Designing a minibinder against a head-tail connector protein

Our target was a head-tail connector protein from Pseudomonadota, or possibly one domain of it. The site was a mostly helical surface with adjoining loops, where nonpolar side chains lay among polar and charged ones.

The target sequence: MNLIDLALAKQHLRADGSDAEDEIIGVYLAAAQDAAEQFLGRKLYPEGTTLPAEDPNGLVMPASVKAAILLTLGHLYENREAVSVGNIVTEMPMGAERLLWPYRTDIGL

The starting binder, 86 residues long: DNYDSPEESKRNLKLISKIEKSVDKAVKYLMENGPDAKLPKKLLKEFKKDLKIVEKLIKKVKNKVILKRLRDQKTILIVIIADSEQ

Structure prediction before any mutation:
């Protein structure tokens, strides 16, 4: 489930003039979000909402985490010829990890 | 040809490092004040100024490492500014 609007993602990629890549951009966005959640050890929830009671370890998406996901998406998009179709291995840029660190739980250090 | 001079590189590194530190301070502030926190107006104005600096540098800097850092800060600045203005 992609928490970041596809239109916003496309704007940051400068791909908003076409729908031709929408499906693969959605896949990259999902991969970038999954990588951020795995790094944090926390599930992300939509900005402007409240954390569900059944997941107290979750995180309502802060602006800096949103930025980290967009940086990771940009990396995947720029290197899309090198990314294996069907087996997306997400390597987060160092700038993205730096944004995520303050929100990381100590569980998975 | 298209390489930055040593003097330009030193100035660019100082500018990007200062902006990165400003971003770190803002992220810490937002983290400490909860998920609904917004940047104070003074810091928001500083971010908008930093964004203009970054946008100008991206057009001129040739060093690919510095350029990558500038583009990263551009994305961060845009996202946090937009969040603080809503």
């Amino acid at each position: 489930m992609n928490l970041i609007d596809l239109a916003l993602a496309k704007q940051h990629l400068r791909a908003d003039g076409s729908d031709a890549e929408d499906e693969i951009i959605g896949v990259y966005l999902a991969a970038a979000q999954d990588a951020a959640e795995q790094f944090l050890g926390r599930k992300l929830y939509p900005e402007g909402t409240t954390l569900p009671a059944e997941d107290p370890n979750g995180l309502v998406m802060p602006a800096s985490v949103k930025a980290a996901i967009l940086l990771t998406l940009g990396h995947l998009y720029e290197n899309r010829e090198a990314v294996s179709v069907g087996n997306i291995v997400t390597e987060m840029p160092m700038g993205a990890e730096r944004l995520l660190w303050p929100y990381r739980t100590d569980i998975g250090l | 040809d298209n390489y930055d001079s040593p003097e330009e590189s030193k100035r660019n590194l100082k500018l990007i490092s200062k902006i990165e530190k400003s971003v770190d301070k803002a992220v810490k502030y937002l983290m400490e004040n909860g998920p609904d926190a917004k940047l104070p107006k003074k810091l928001l104005k500083e971010f908008k100024k930093d964004l203009k600096i970054v946008e100008k540098l991206i057009k001129k800097v040739k060093n690919k490492v510095i350029l990558k850092r500038l583009r990263d800060q551009k994305t961060i600045l845009i996202v946090i500014i937009a969040d603080s203005e809503q």

At the outset, the binder's first helix faced target S64, R98, P102 and Y103, while its third helix lay along target A63, K66, A67, L71 and L99. Each candidate was made from the best design so far, which we will call the template, and was judged against it. All structures and effects came from comparing computer predictions of the interface, and none was measured.

1. We began with D to W at position 24 and I to M at position 76. In the binder's first helix, D24 had formed a salt bridge with target R98, and in its third, I76 had rested against target L71 and L99. Predicted affinity fell sharply, and the starting design remained the template. The candidate could not be placed on the target with any certainty, so there were no new contacts to interpret. Losing the charge pair or disturbing the nonpolar fit could each have been responsible.

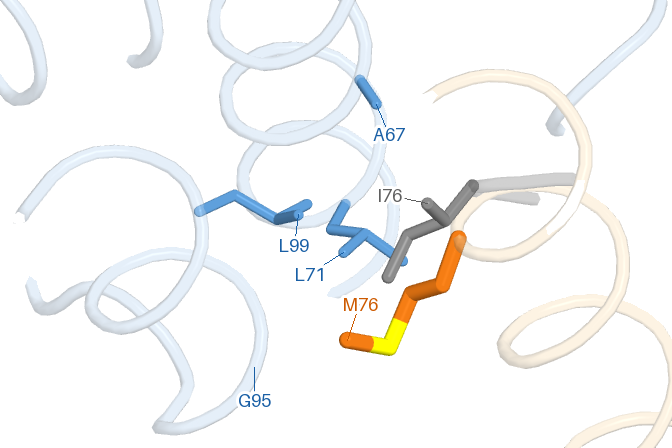
I to M at binder position 76 is shown with target A67, L71, G95 and L99, with the old side chain gray, the new one orange and target residues blue. The close-ups each come from a single predicted structure, whose polar contacts are dashed; the discussion ignores those that don't recur across predictions.

2. Next came two mutations in the third helix, I to N at position 78 and I to K at position 80. The isoleucines had only grazed target H12 and A63, respectively. This was a better predicted binder, and it became the template. Binder N78 made no lasting contact, but K80 formed a hydrogen bond with target S64. The whole binder also shifted: its V27 moved from target S64 to R98, its M31 moved from target Y103 to W101, its L30 met target P102, and its P35 left target V60. The hydrogen bond may have helped, but its effect could not be separated from the other changes.

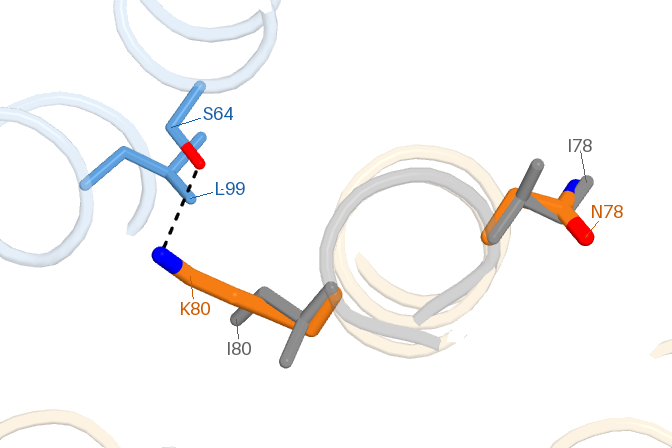
I to K at position 80 and I to N at position 78 are shown with target S64 and L99, the old binder superimposed on the new pose.

3. This candidate changed K to F at position 80, where the lysine had been hydrogen bonded to target S64. Predicted affinity rose, and the mutation was carried forward. The ring lay against target A63 and S64, and the binder moved again. Its V27 traded target R98 for P102, its M31 returned from target W101 to Y103, its L30 left target P102, and its T75 gained a hydrogen bond to target H12. Small target side chains probably left a shallow surface that a nonpolar group could cover better than a charged lysine.

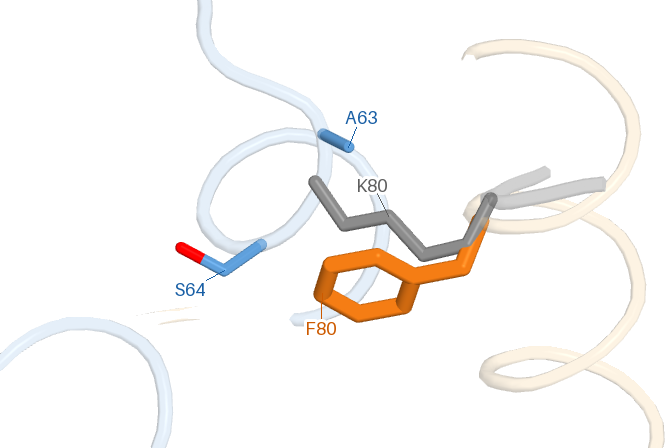
K to F at position 80 is shown with target A63 and S64, the old binder superimposed on the new pose.

4. In the first helix, E to F at position 20 was paired with V to A at position 23. Binder E20 had made a salt bridge with target R98, and V23 had brushed target L99. The result was a much poorer predicted binder, and the template stood. Neither new residue kept steady contact with the target. An aromatic ring may have been ill suited to position 20, or alanine may have given the helix less support, but the pair did not tell us which.

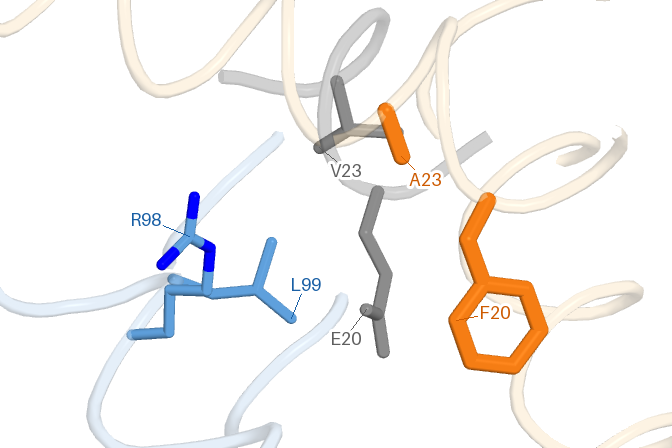
E to F at position 20 and V to A at position 23 appear with target R98 and L99.

5. Then came L to E at position 30 and D to A at position 83. Binder L30 had scarcely reached target Y103, while D83 had leaned on target A63, close to the like charge of target E47. The pair was predicted to be helpful and gave us a new template. Binder E30 nestled against target P62 and hydrogen bonded to the backbone of A63 and S64, as well as to the S64 and Y103 side chains. Binder A83 only skimmed target A63, and binder P35 gained contact with target P62. A carboxylate suits backbone amides and hydroxyl groups, which offered a likely explanation, although relief of charge repulsion at position 83 may also have contributed.

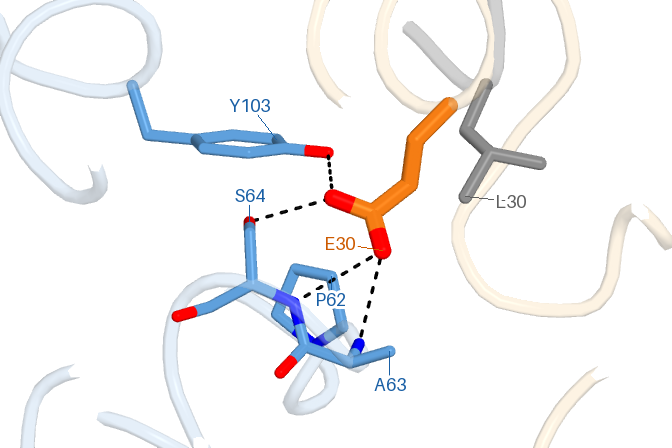
L to E at position 30 appears with target P62, A63, S64 and Y103.

6. K to D at position 59, in the second helix, came with V to K at position 65, in the third. Neither original residue had a stable contact with the target. Predicted affinity was essentially unchanged, and the template was kept. The replacements also stayed clear of the target, which probably explained why their charges mattered so little.

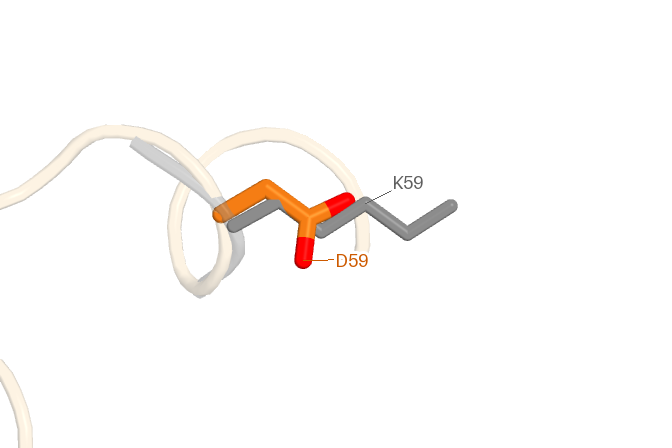
K to D at position 59 is shown, with no target residue near enough to draw.

7. The next candidate carried E to T at position 30 and I to W at position 76. Binder E30 had held the hydrogen bonds to target A63, S64 and Y103, and I76 had sat against target L71 and L99. The combination was predicted to be very harmful and was dropped. No reliable bound arrangement emerged. Threonine may have been too short to reach the glutamate's partners, and tryptophan too bulky for the space beside the leucines.

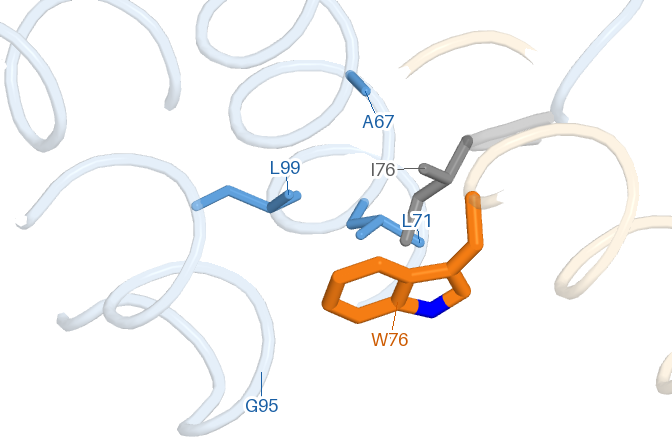
I to W at position 76 is shown with target A67, L71, G95 and L99.

8. A single mutation followed, V to Y at position 79. This valine in the third helix had fitted against target A63, K66 and A67. Predicted affinity fell steeply, so valine stayed. The tyrosine reached target L8 and L70 instead. Meanwhile, binder T75 lost its hydrogen bond to target H12 and its contact with L70, and binder K74 came near the like charge of target R14. The large ring apparently could not occupy the valine's place and unsettled its neighbours.

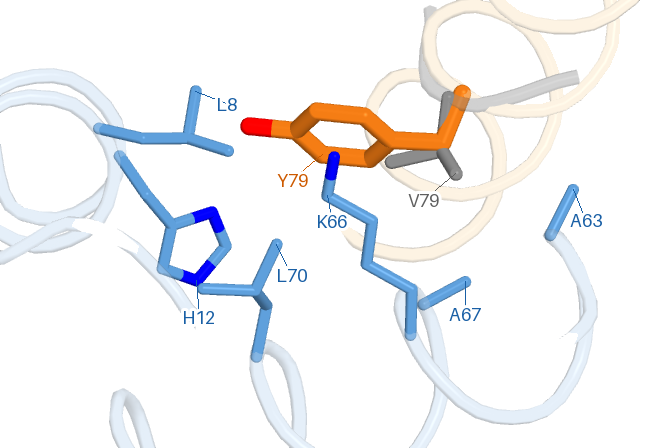
V to Y at position 79 is shown with target L8, H12, A63, K66, A67 and L70.

9. Here the mutations were R to K at position 11, in the first helix, and N to E at position 78, in the third. Neither old residue had engaged the target consistently. The candidate was neither a better nor a poorer predicted binder, and it was not adopted. Binder K11 stayed off the target, while E78 settled against target H12. That added contact seemed to be worth little.

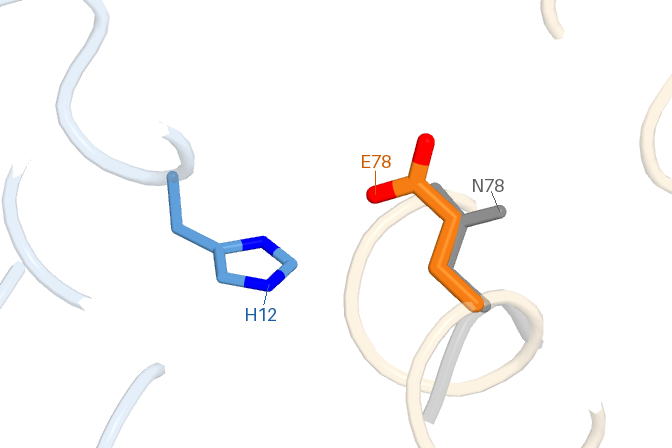
N to E at position 78 appears beside target H12.

10. L to K at position 57, in the second helix, was combined with N to S at position 78. Both original residues had lacked a steady partner on the target. The pair was predicted to be harmless but brought no gain, leaving the template in place. Binder K57 found no partner either, and S78 just grazed target H12. Position 78 thus looked like a tolerant edge of the interface.

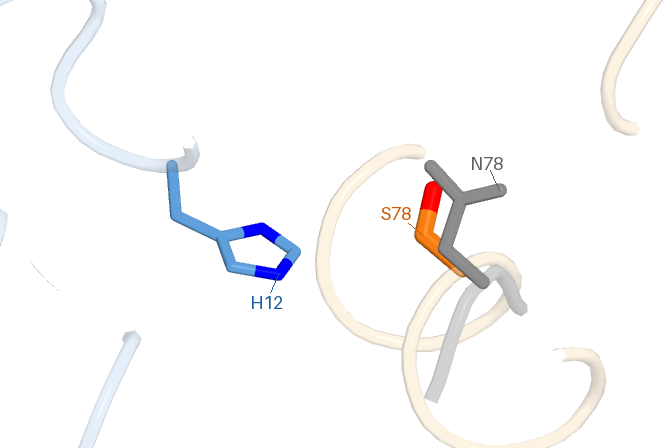
N to S at position 78 appears beside target H12.

11. We turned to N to D at position 2, in the binder's opening loop, and R to E at position 71, in its third helix. N2 had made no lasting contact, whereas R71 had lain against target R14 despite their shared positive charge. Predicted affinity held level, and the template stayed. Neither new residue engaged the target, so the charge reversal produced no salt bridge, and binder T75 lost its hydrogen bond to target H12 and its contact with L70. Any relief of repulsion may have been offset by lost contacts.

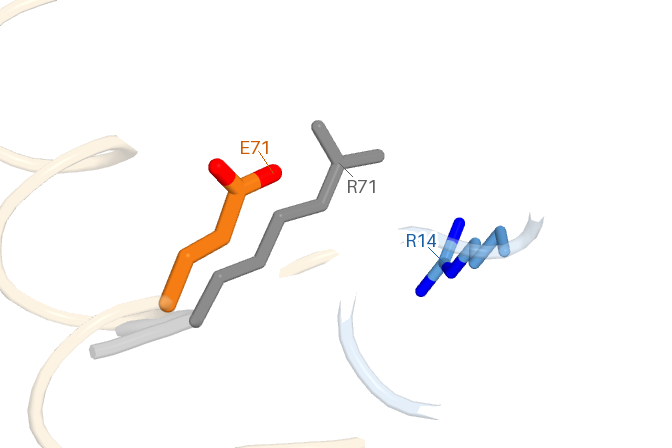
R to E at position 71 is shown with target R14.

12. This candidate had D to Q at position 24 and E to I at position 30. Binder D24 had paired with target R98, and E30 had hydrogen bonded to target A63, S64 and Y103. It was a far poorer predicted binder and was set aside. Q24 only brushed target R98, and I30 hardly met target Y103. Binder E20 also lost its salt bridge to target R98, and binder P35 slipped off target P62. Removing both carboxylates probably loosened the first helix, though the share of each was unclear.

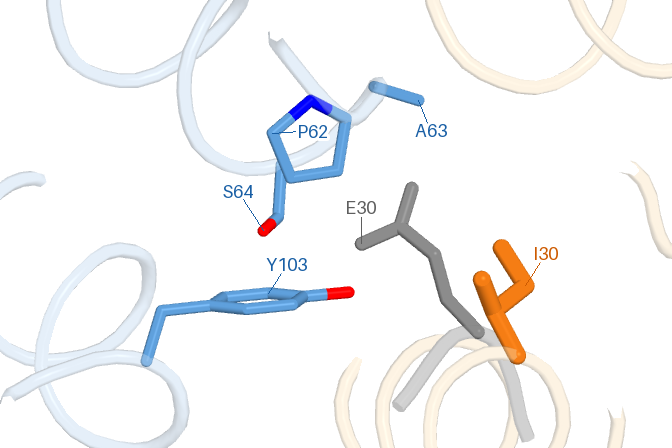
E to I at position 30 is shown with target P62, A63, S64 and Y103.

13. E to D at position 20 came together with F to M at position 80. Binder E20 had formed a salt bridge with target R98, and F80 had covered target A63 and S64. Predicted affinity hardly moved, and neither mutation was kept. D20 still touched target R98 without the salt bridge, and M80 lay on target S64. Binder K68 lost its salt bridge to target E78, while binder R71 was no longer close to the charge of target R14. These salt bridges appeared dispensable here, perhaps because water competes well for exposed charges.

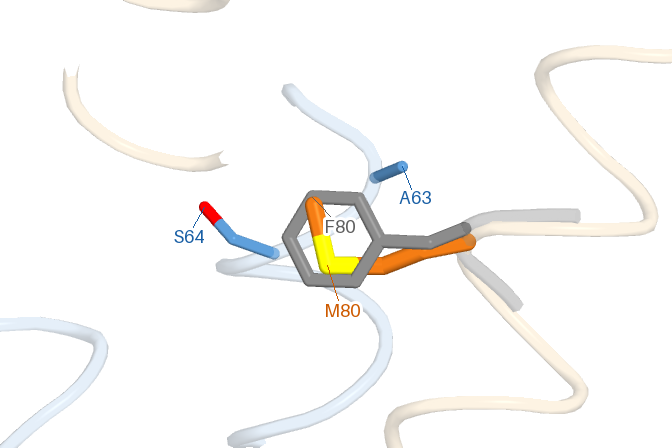
F to M at position 80 appears with target A63 and S64.

14. Next were E to M at position 55 and F to L at position 80. Binder E55, in the second helix, had no regular target contact, and F80 had rested on target A63 and S64. The mutations were predicted to be harmless, with no advantage over the template, which was retained. M55 stayed out of the interface, and L80 kept the ring's partners. An aromatic group therefore seemed unnecessary, provided a nonpolar side chain reached this surface.

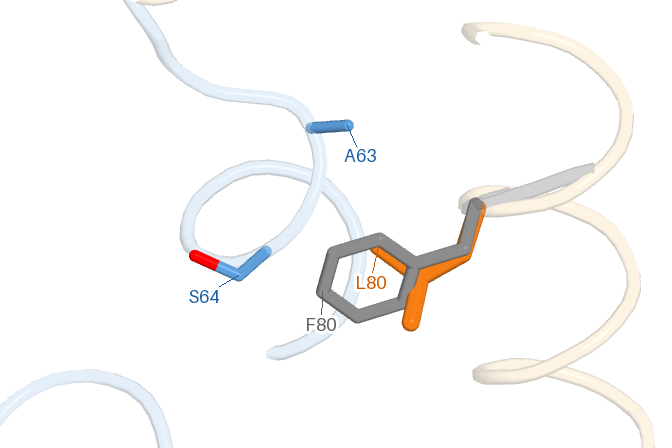
F to L at position 80 appears with target A63 and S64.

15. Another candidate joined P to A at position 35 with R to E at position 71. The binder's loop proline had touched target V60 and P62, and its arginine had lain beside target R14. Predicted affinity stayed about the same, and the template did not change. A35 preserved the proline's contacts, suggesting that a small nonpolar residue sufficed, while E71 again found no partner. The salt bridge from binder E20 to target R98 and the hydrogen bond from binder T75 to target H12 disappeared at no evident net cost.

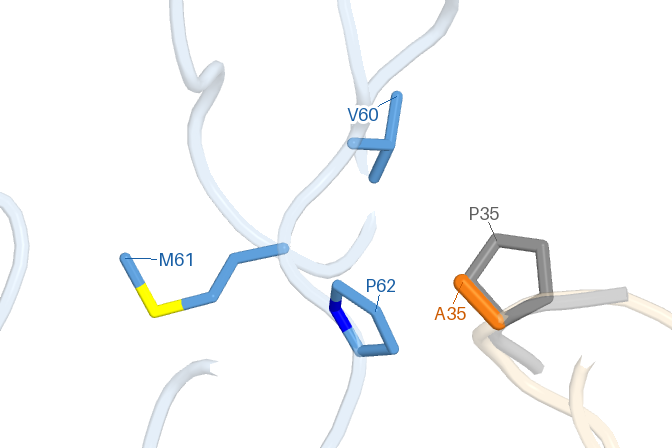
P to A at position 35 is shown with target V60, M61 and P62.

16. Two valines changed next, V to L at position 23 and V to S at position 79. Binder V23 had lightly touched target L99, and V79 had been seated against target A63, K66 and A67. Predicted affinity fell a long way, and both valines were retained. L23 had no steady contact, while S79 hydrogen bonded to the backbone of target A63 and touched A67. Binder I76 also met target A67, and binder K68 lost its salt bridge to target E78. The hydrogen bond may have been a poor exchange for valine's nonpolar fit, but position 23 could also have been responsible.

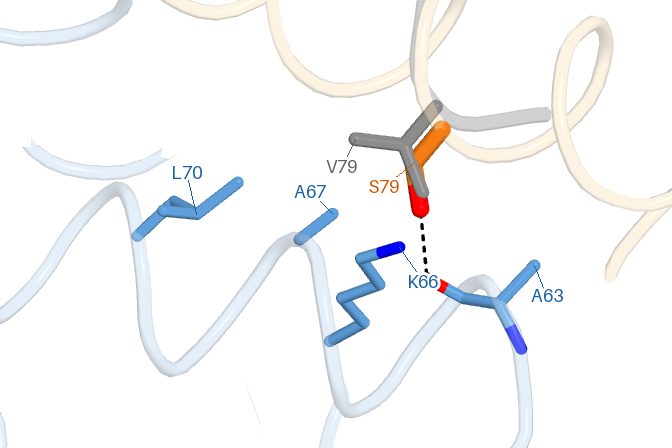
V to S at position 79 is shown with target A63, K66, A67 and L70.

17. In the second helix, D to Y at position 50 accompanied K to D at position 59. Neither old side chain had a steady hold on the target. The changes were predicted to be neutral and were not carried forward. The new residues made no stable contacts either, consistent with this helix lying outside the interface.

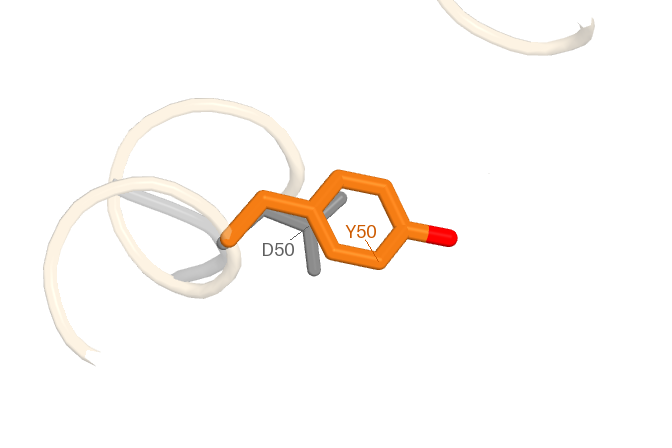
D to Y at position 50 is shown, with no target residue near enough to draw.

18. E to L at position 30 was paired with V to K at position 65. Binder E30 had touched target P62 and hydrogen bonded to A63, S64 and Y103, while V65 had no target partner. This was a much poorer predicted binder, so the template stood. L30 merely skimmed target S64 and Y103, and K65 stayed off the target. Because K65 had been tolerated in candidate 6, the loss of the glutamate's hydrogen bonds was the likely cause.

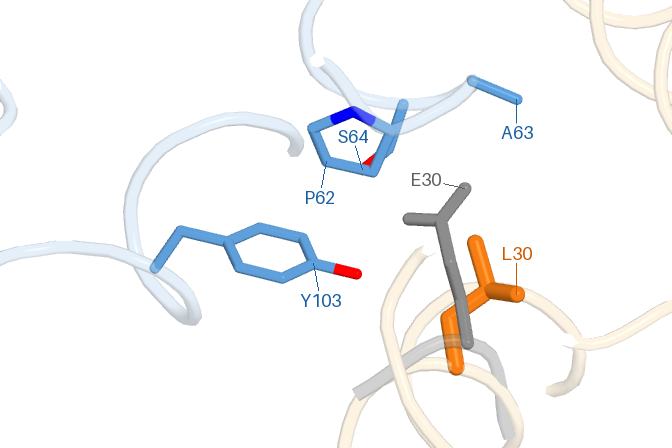
E to L at position 30 is shown with target P62, A63, S64 and Y103.

The best design overall was candidate 5, a far better predicted binder than the start, with a confidently modelled interface. It carried L to E at position 30, I to N at position 78, I to F at position 80 and D to A at position 83.

Its sequence: DNYDSPEESKRNLKLISKIEKSVDKAVKYEMENGPDAKLPKKLLKEFKKDLKIVEKLIKKVKNKVILKRLRDQKTILNVFIAASEQ

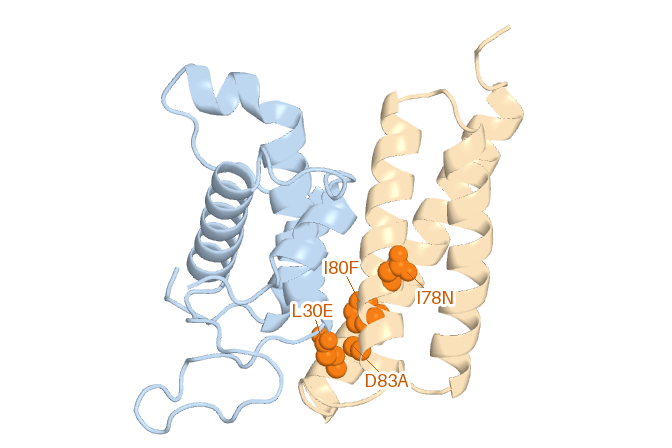
The whole final complex is shown with the target pale blue, the binder pale orange and the side chains that differ from the start as orange spheres.

So what did this target want from a binder? On the first helix, the predictions favored glutamate at position 30, accepting hydrogen bonds from target A63, S64 and Y103. Every candidate that replaced it, whether with threonine, isoleucine or leucine, had much lower predicted affinity. In the best model, binder V27 and M31 covered the patch at target P102 and Y103, and acidic residues at positions 20 and 24 faced target R98. Keeping binder D24 and V23 looked prudent, although neither was changed alone, while position 20 accepted either acid.

On the third helix, the predictions favored a compact valine at position 79, against target A63, K66 and A67, and phenylalanine, leucine or methionine at position 80, over target S64. They also supported keeping isoleucine at position 76, against target L71 and L99, and an uncharged residue at position 83, though both inferences rested on paired mutations. Binder positions 35, 71 and 78 and the tested sites on the second helix tolerated the replacements tried. The changes to avoid, by these predictions, were removing the carboxylate at position 30, crowding position 79 with a large ring and, less certainly, making position 79 polar or enlarging position 76.